Q: What surface of the target does this binder cover?

A: The target is endoribonuclease YbeY from the Patescibacteria group. The 65-residue minibinder lays its first and third helices over a β-sheet and a neighboring helix, covering a hydrophobic patch with polar and charged borders. Its C-terminal tail runs along one of the strands.

Q: Here is the target sequence: MSTISISHTIRNPWDTAGFEEIVRHILGPRYSVSIVLIGDTVAKKLNKQYRNKTSPANILTFPLTKNEAEIFLNVAGIKREAHRFGFTPSQHGRFLLIHGCLHLKGHTHGSTMERAEERALKKFAIR

And here is the starting binder: MLDEDEELIFAMKHMARRMERIMRRGNINDAPFVKIIKKLLESGSEEAIDEFLDVLKKFVKIYPQ

Computed backbone of the complex, before any changes:
Amino acid sequence: MSTISISHTIRNPWDTAGFEEIVRHILGPRYSVSIVLIGDTVAKKLNKQYRNKTSPANILTFPLTKNEAEIFLNVAGIKREAHRFGFTPSQHGRFLLIHGCLHLKGHTHGSTMERAEERALKKFAIR
Amino acid sequence: MLDEDEELIFAMKHMARRMERIMRRGNINDAPFVKIIKKLLESGSEEAIDEFLDVLKKFVKIYPQ
Repeated sequence: MSTISISHTIRNPWDTAGFEEIVRHILGPRYSVSIVLIGDTVAKKLNKQYRNKTSPANILTFPLTKNEAEIFLNVAGIKREAHRFGFTPSQHGRFLLIHGCLHLKGHTHGSTMERAEERALKKFAIR
Repeated sequence: MLDEDEELIFAMKHMARRMERIMRRGNINDAPFVKIIKKLLESGSEEAIDEFLDVLKKFVKIYPQ
């Protein structure tokens, strides 16, 4: 059983360096994650369906079982948002993946999650 | 890239195949959901996608952005 798979619906290549390390570090070797790189159309469809919002999401995290998840990363949204955080698009992609994985681990928004994000960012996103 | 409808269909079929495997492995016997998954995998129609996403809400709540 694969613990990490990465699929692209977009045609242009995207830098997924570090994605496997991030998932294994935060969720462990027995958690299976499918990461699907998408654009605004898929992101908007899912965000409307699940959050009743008209804007495209940048990340959508689906916990399918206790140890299996599907994560959708919207590369168009990542490109638009990255500079707001002082990141390159690749760094921002890693940041969003860290965020999604911490939710899957059981974190909710708050100072504990923020500290975990900061530690993982230093290790994986800004290097 | 141009072909945004193909991107949606691919992404939804990808998740549906994964849900089918999860249900088989976990002995989740929900015949109506299996029928919806098969309809989506065969057709890729917008109606089938919408039905799949509606039923999936019963099993999955997504996390905040």

What kind of evidence is there for how they fit together?

A: All the structures and outcomes here are model predictions, and none comes from an experiment. Each mutant is compared with the running best, initially the starting binder.

Q: What happens with binder Glu4 to Pro?

A: It performs about the same in silico and is not kept. Glu4, early in the first helix, hydrogen-bonds to target Thr41. Proline still touches Thr41 without that bond, which suggests the bond is dispensable.

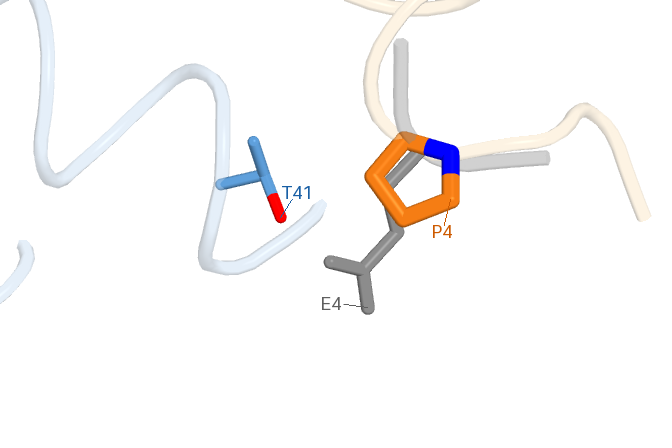
Binder Glu4 to Pro beside target Thr41, with the old side chain gray, the new one orange and the target's residues blue. Each close-up shows one of several predicted models, with close polar atoms joined by dashes; only those that persist from model to model count as bonds in the text.

Q: And Ala11 to Leu, further along that helix?

A: This is expected to hurt, so alanine stays. Ala11 rests against target Val42, and leucine also reaches Val36 and Phe72. However, binder His14 loses its hydrogen bond to target Ser7, and binder Val60 leaves target Phe62. The added bulk may shift how the binder sits.

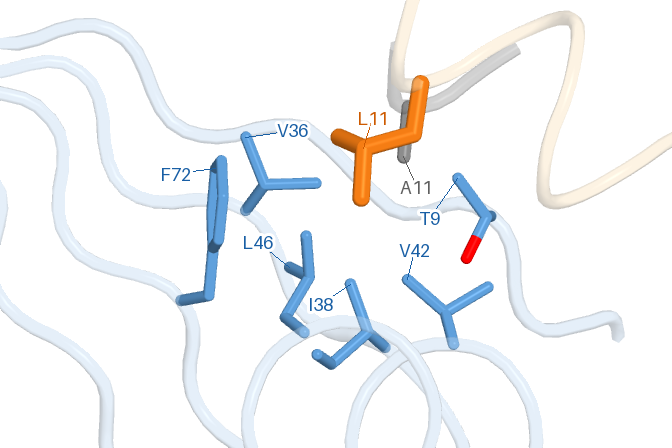
Binder Ala11 to Leu among target residues including Val36, Val42 and Phe72.

Q: How does Glu7 to Ala fare?

A: It outperforms the start in silico and becomes the running best. Glu7, in the first helix, lies against target Thr9, whereas alanine only grazes Thr9 and Val42. Binder Phe10 gains contact with target Ser7, and binder His14 switches a hydrogen bond from target Ser7 to Ser34. A smaller side chain may let the helix settle better.

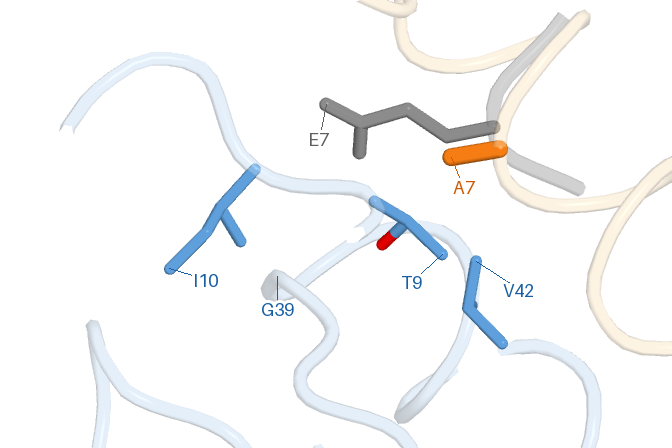
Binder Glu7 to Ala near target Thr9, Ile10, Gly39 and Val42.

Q: With Ala7 in place, what about His14 to Lys?

A: The prediction is essentially unchanged, and histidine stays. His14 hydrogen-bonds to Ser34 and Glu70 on the target's sheet. Lysine keeps the Ser34 bond and exchanges the other for contact with target Ser7 and Val36, apparently an even trade.

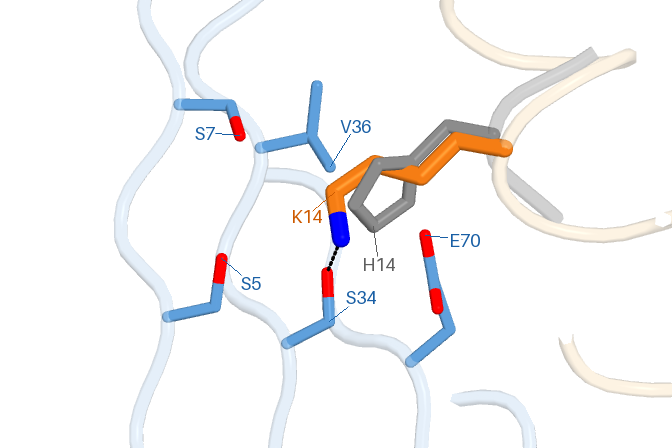
Binder His14 to Lys with target Ser7, Ser34, Val36 and Glu70.

Q: What does Val60 to Ala do in the tail?

A: It is predicted to destabilize the complex greatly and is dropped. Valine covers target Phe62, Pro63 and Leu64, while alanine reaches only Phe62. Binder Tyr63 also loses its backbone hydrogen bonds to target Arg51 and Thr61, so valine probably anchors the tail.

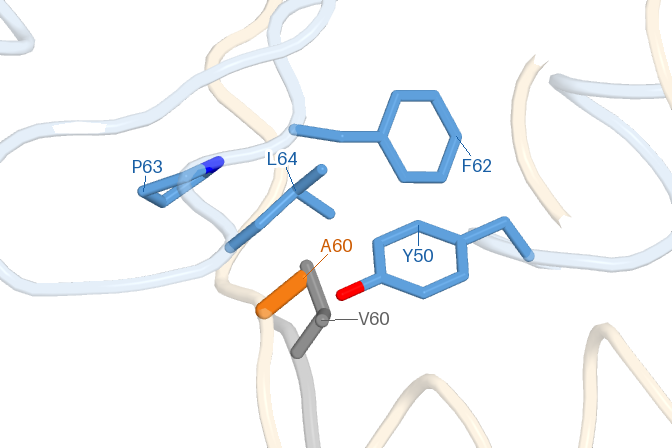
Binder Val60 to Ala with target Tyr50, Phe62, Pro63 and Leu64.

Q: And Leu56 to Lys, in the third helix?

A: That mutant underperforms in silico, so leucine remains. Leu56 sits against target Phe62. Lysine instead forms a salt bridge with target Glu70, and binder Met15 also loses contact with Phe62. The charge pair seems poor compensation for uncovering an aromatic ring.

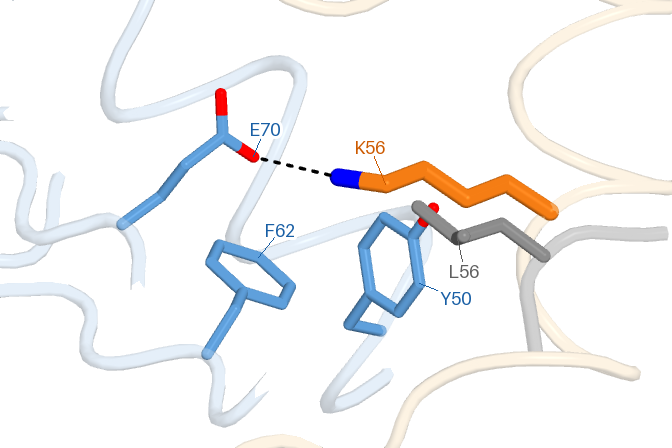
Binder Leu56 to Lys near target Tyr50, Phe62 and Glu70.

Q: What about Arg18 to Asn, in the first helix?

A: It comes out level in silico and is not adopted. Arginine forms salt bridges with target Glu68 and Glu70 and hydrogen-bonds to Ser32 and the Ala69 backbone. Asparagine just hydrogen-bonds to Glu70. The larger network may add little overall, since charged groups must shed water to pair up.

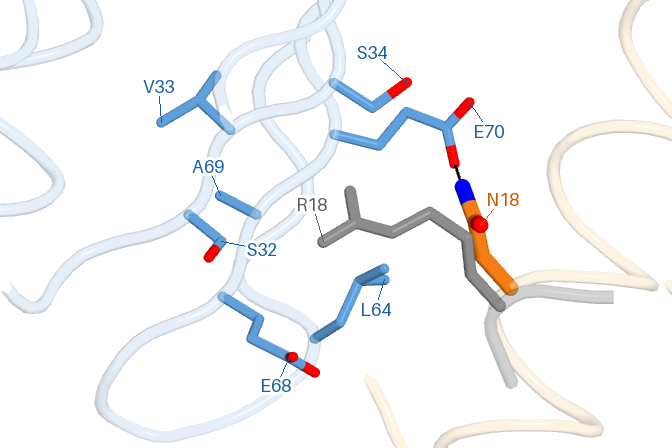
Binder Arg18 to Asn with target residues including Ser32, Glu68, Ala69 and Glu70.

Q: How about Lys61 to Val?

A: The mutation is expected to hurt and is set aside. Both side chains merely brush the target around Pro63, so direct contacts don't explain it. Binder Tyr63 loses hydrogen bonds to target Arg51 and His103, hinting that the β-branched valine reshapes the tail.

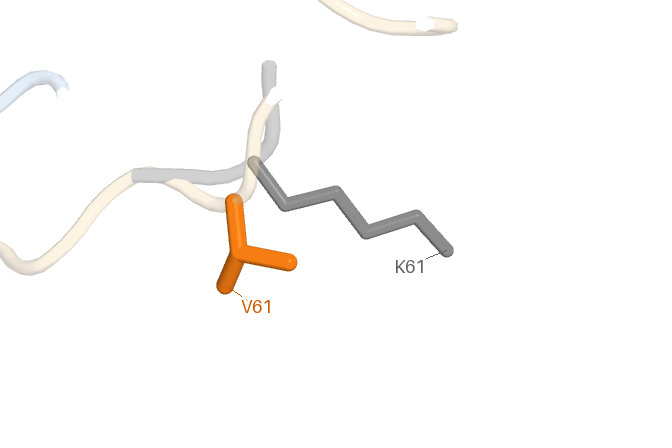
Binder Lys61 to Val, with no target residue close enough to be drawn.

Q: What comes of Asp50 to Gln?

A: No real change is predicted, and aspartate stays. This third-helix position swaps a salt bridge with target Lys45 for hydrogen bonds to Lys45 and Gln49. Either polar arrangement appears acceptable.

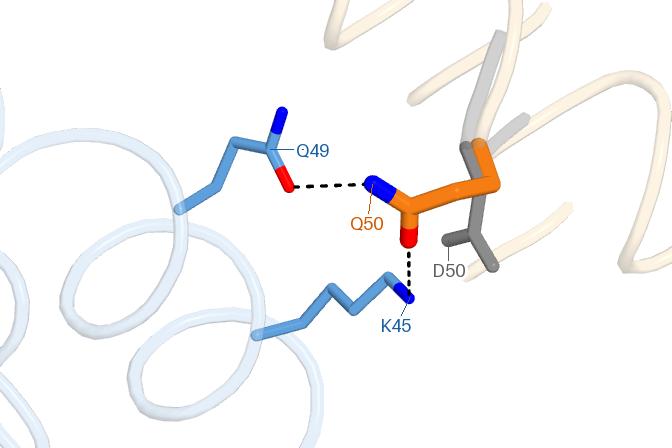
Binder Asp50 to Gln beside target Lys45 and Gln49.

Q: And Met1 to Ser?

A: It roughly ties with the running best in silico and is not kept. Methionine leans on Arg11 in a target loop, while serine only skims Ile10 and Arg11. This terminal contact seems to matter little.

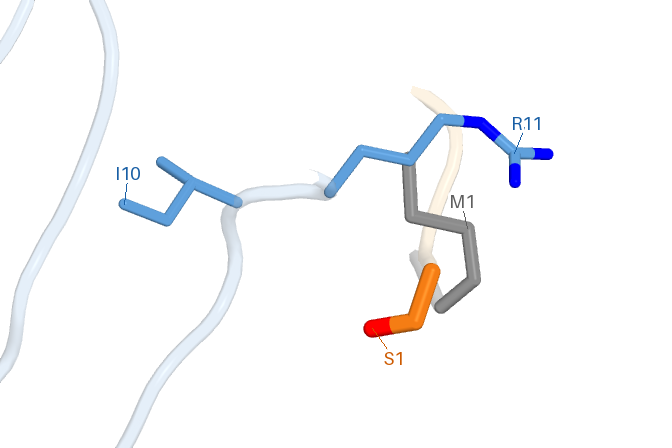
Binder Met1 to Ser beside target Ile10 and Arg11.

Q: What does Ala11 to Glu do?

A: It is expected to hurt badly and is discarded. Alanine now lightly touches target Val36, Val42 and Phe72. Glutamate presses against Val36 and brings its charge near target Glu70, while binder Phe10 loses target Ser7 and Thr9. Repulsion probably compounds the cost of extra bulk.

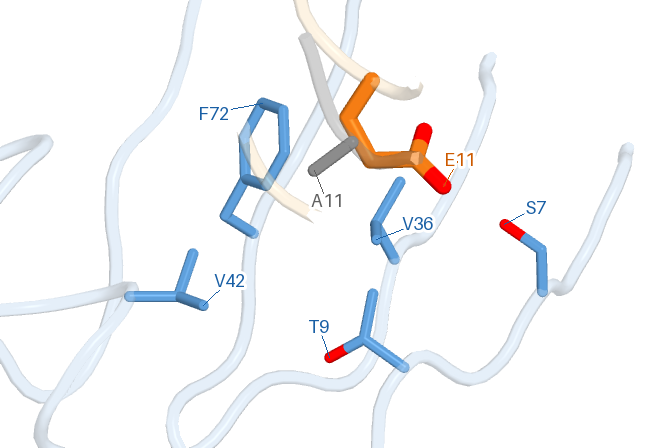
Binder Ala11 to Glu among target Ser7, Thr9, Val36, Val42 and Phe72.

Q: How does Met15 to Leu turn out?

A: It is predicted to stabilize the complex and joins Ala7 in the running best. From the first helix, methionine contacts target Phe62, Glu70 and Phe72. Leucine keeps Glu70 and Phe72 but trades Phe62 for Leu64. Being less flexible, it may fill this largely hydrophobic site at a lower cost in lost motion.

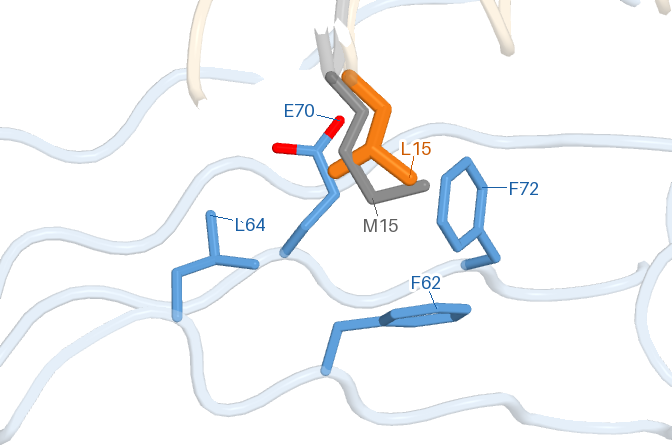
Binder Met15 to Leu with target Phe62, Leu64, Glu70 and Phe72.

Q: On that background, what about Ala7 back to Glu?

A: The reversal underperforms in silico, so Ala7 stays. Glutamate restores the fuller contact with target Thr9, but binder Phe10 loses target Ser7. This mirrors the earlier result and supports alanine over glutamate with either residue at binder position 15.

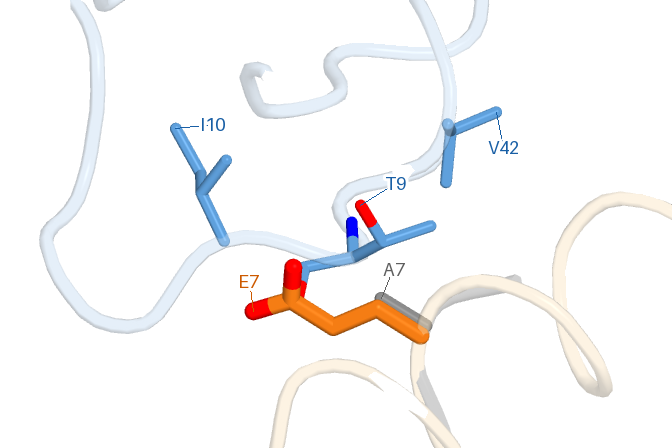
Binder Ala7 to Glu near target Thr9, Ile10 and Val42.

Q: And Ile62 to Lys, in the tail?

A: This mutation is predicted to destabilize the complex and is dropped. Isoleucine nestles among target Tyr50, Arg51, Thr61 and Phe62, whereas lysine finds no lasting contact. Binder Val60 also loses target Phe62 and Leu64, suggesting that the tail's hydrophobic residues support each other.

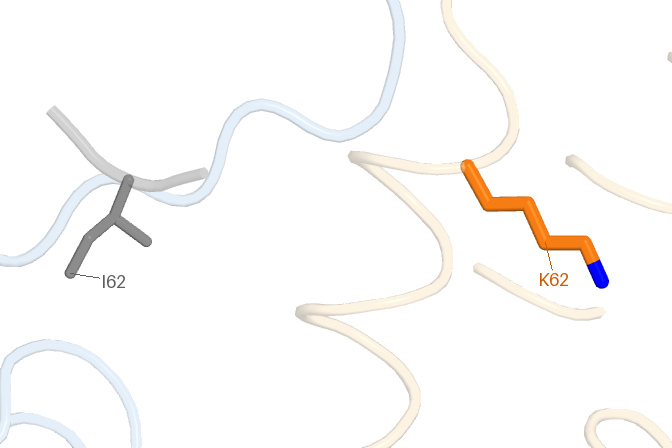
Binder Ile62 to Lys, with the old binder laid onto the new pose and no target residue close enough to be drawn.

Q: What about Val60 to Gln?

A: It underperforms by a wide margin in silico, so valine stays. Glutamine hydrogen-bonds to target Tyr50 and the Pro63 backbone but gives up valine's contacts with Phe62 and Leu64. Binder Ile62 loses target Tyr50, Arg51 and Thr61. Together with the alanine mutant, this suggests the site needs both sufficient size and nonpolar character.

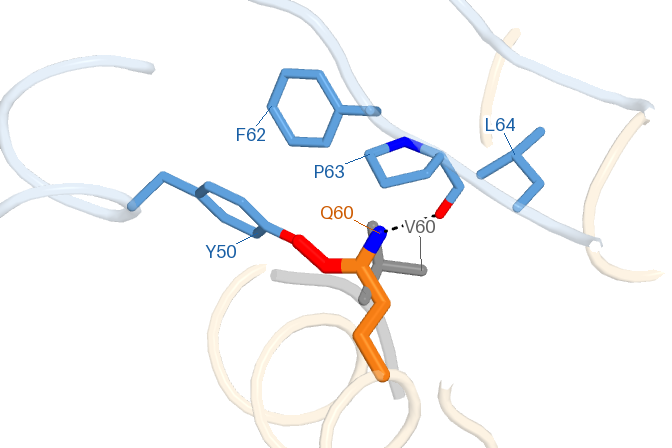
Binder Val60 to Gln with target Tyr50, Phe62, Pro63 and Leu64.

Q: How does Ala11 to Leu fare alongside Ala7 and Leu15?

A: Again it is expected to hurt and is not kept. Alanine only grazes target Val42 and Phe72, and leucine makes firmer contact with Val36 and Val42. Yet binder Leu15 loses target Phe72, and binder Phe10 loses target Ser7. Filling this space seems to displace the neighbors.

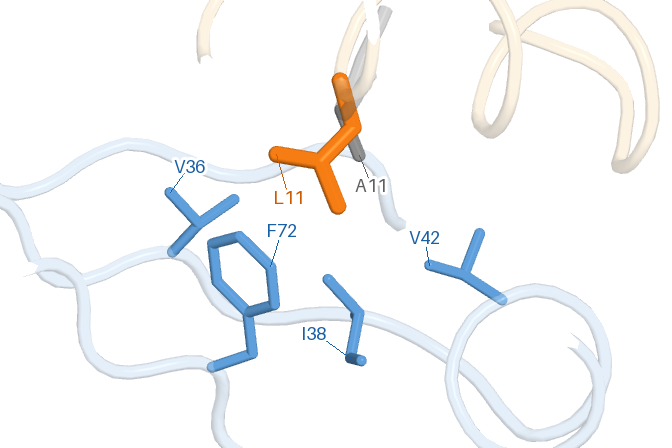
Binder Ala11 to Leu among target Val36, Ile38, Val42 and Phe72.

Q: And Leu15 to Gln?

A: It is predicted to destabilize the complex severely, so leucine remains. Glutamine still touches target Glu70 and Phe72 and adds a hydrogen bond to Glu70, but loses Leu64. Binder Arg18 also loses hydrogen bonds to target Ser32 and Ala69. Burying a polar amide here probably costs more than its bond returns.

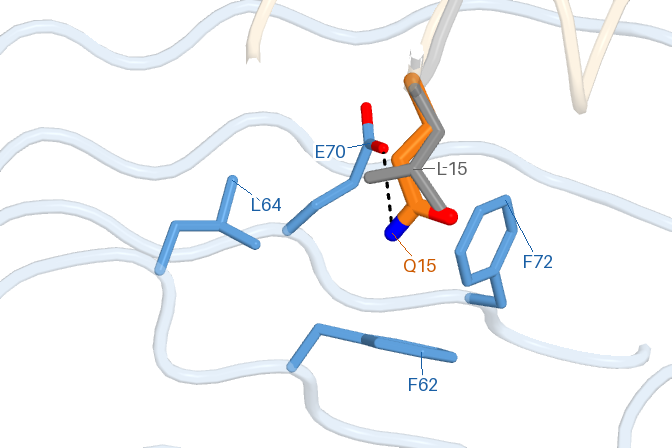
Binder Leu15 to Gln with target Phe62, Leu64, Glu70 and Phe72.

Q: Which design is best overall?

A: The one combining Glu7 to Ala and Met15 to Leu. It far outperforms the start in silico, and its interface is predicted with confidence.

Its sequence is: MLDEDEALIFAMKHLARRMERIMRRGNINDAPFVKIIKKLLESGSEEAIDEFLDVLKKFVKIYPQ

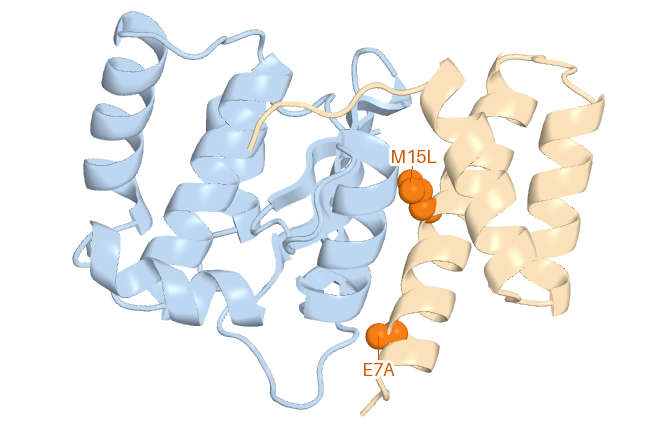
The whole final complex, with the target pale blue, the binder pale orange and the changed side chains, Ala7 and Leu15, as orange spheres.

Q: So what does this target want from a binder?

A: The predictions favor nonpolar side chains over the patch around target Phe62, Leu64 and Phe72. Binder Leu15, Leu56, Val60 and Ile62 appear to carry the interface, and polar replacements are expected to hurt even when they add a hydrogen bond or salt bridge. Small alanines are favored at binder positions 7 and 11. So is a tail that keeps the backbone of binder Tyr63 bonded to target Arg51 and Thr61, with lysine preferred to valine at binder position 61.

Binder positions 1, 4, 14, 18 and 50 each tolerate the one alternative tried. What the predictions disfavor in the binder is glutamate at 7, bulk or negative charge at 11, shrinking Val60, and polar groups in place of the hydrophobic anchors.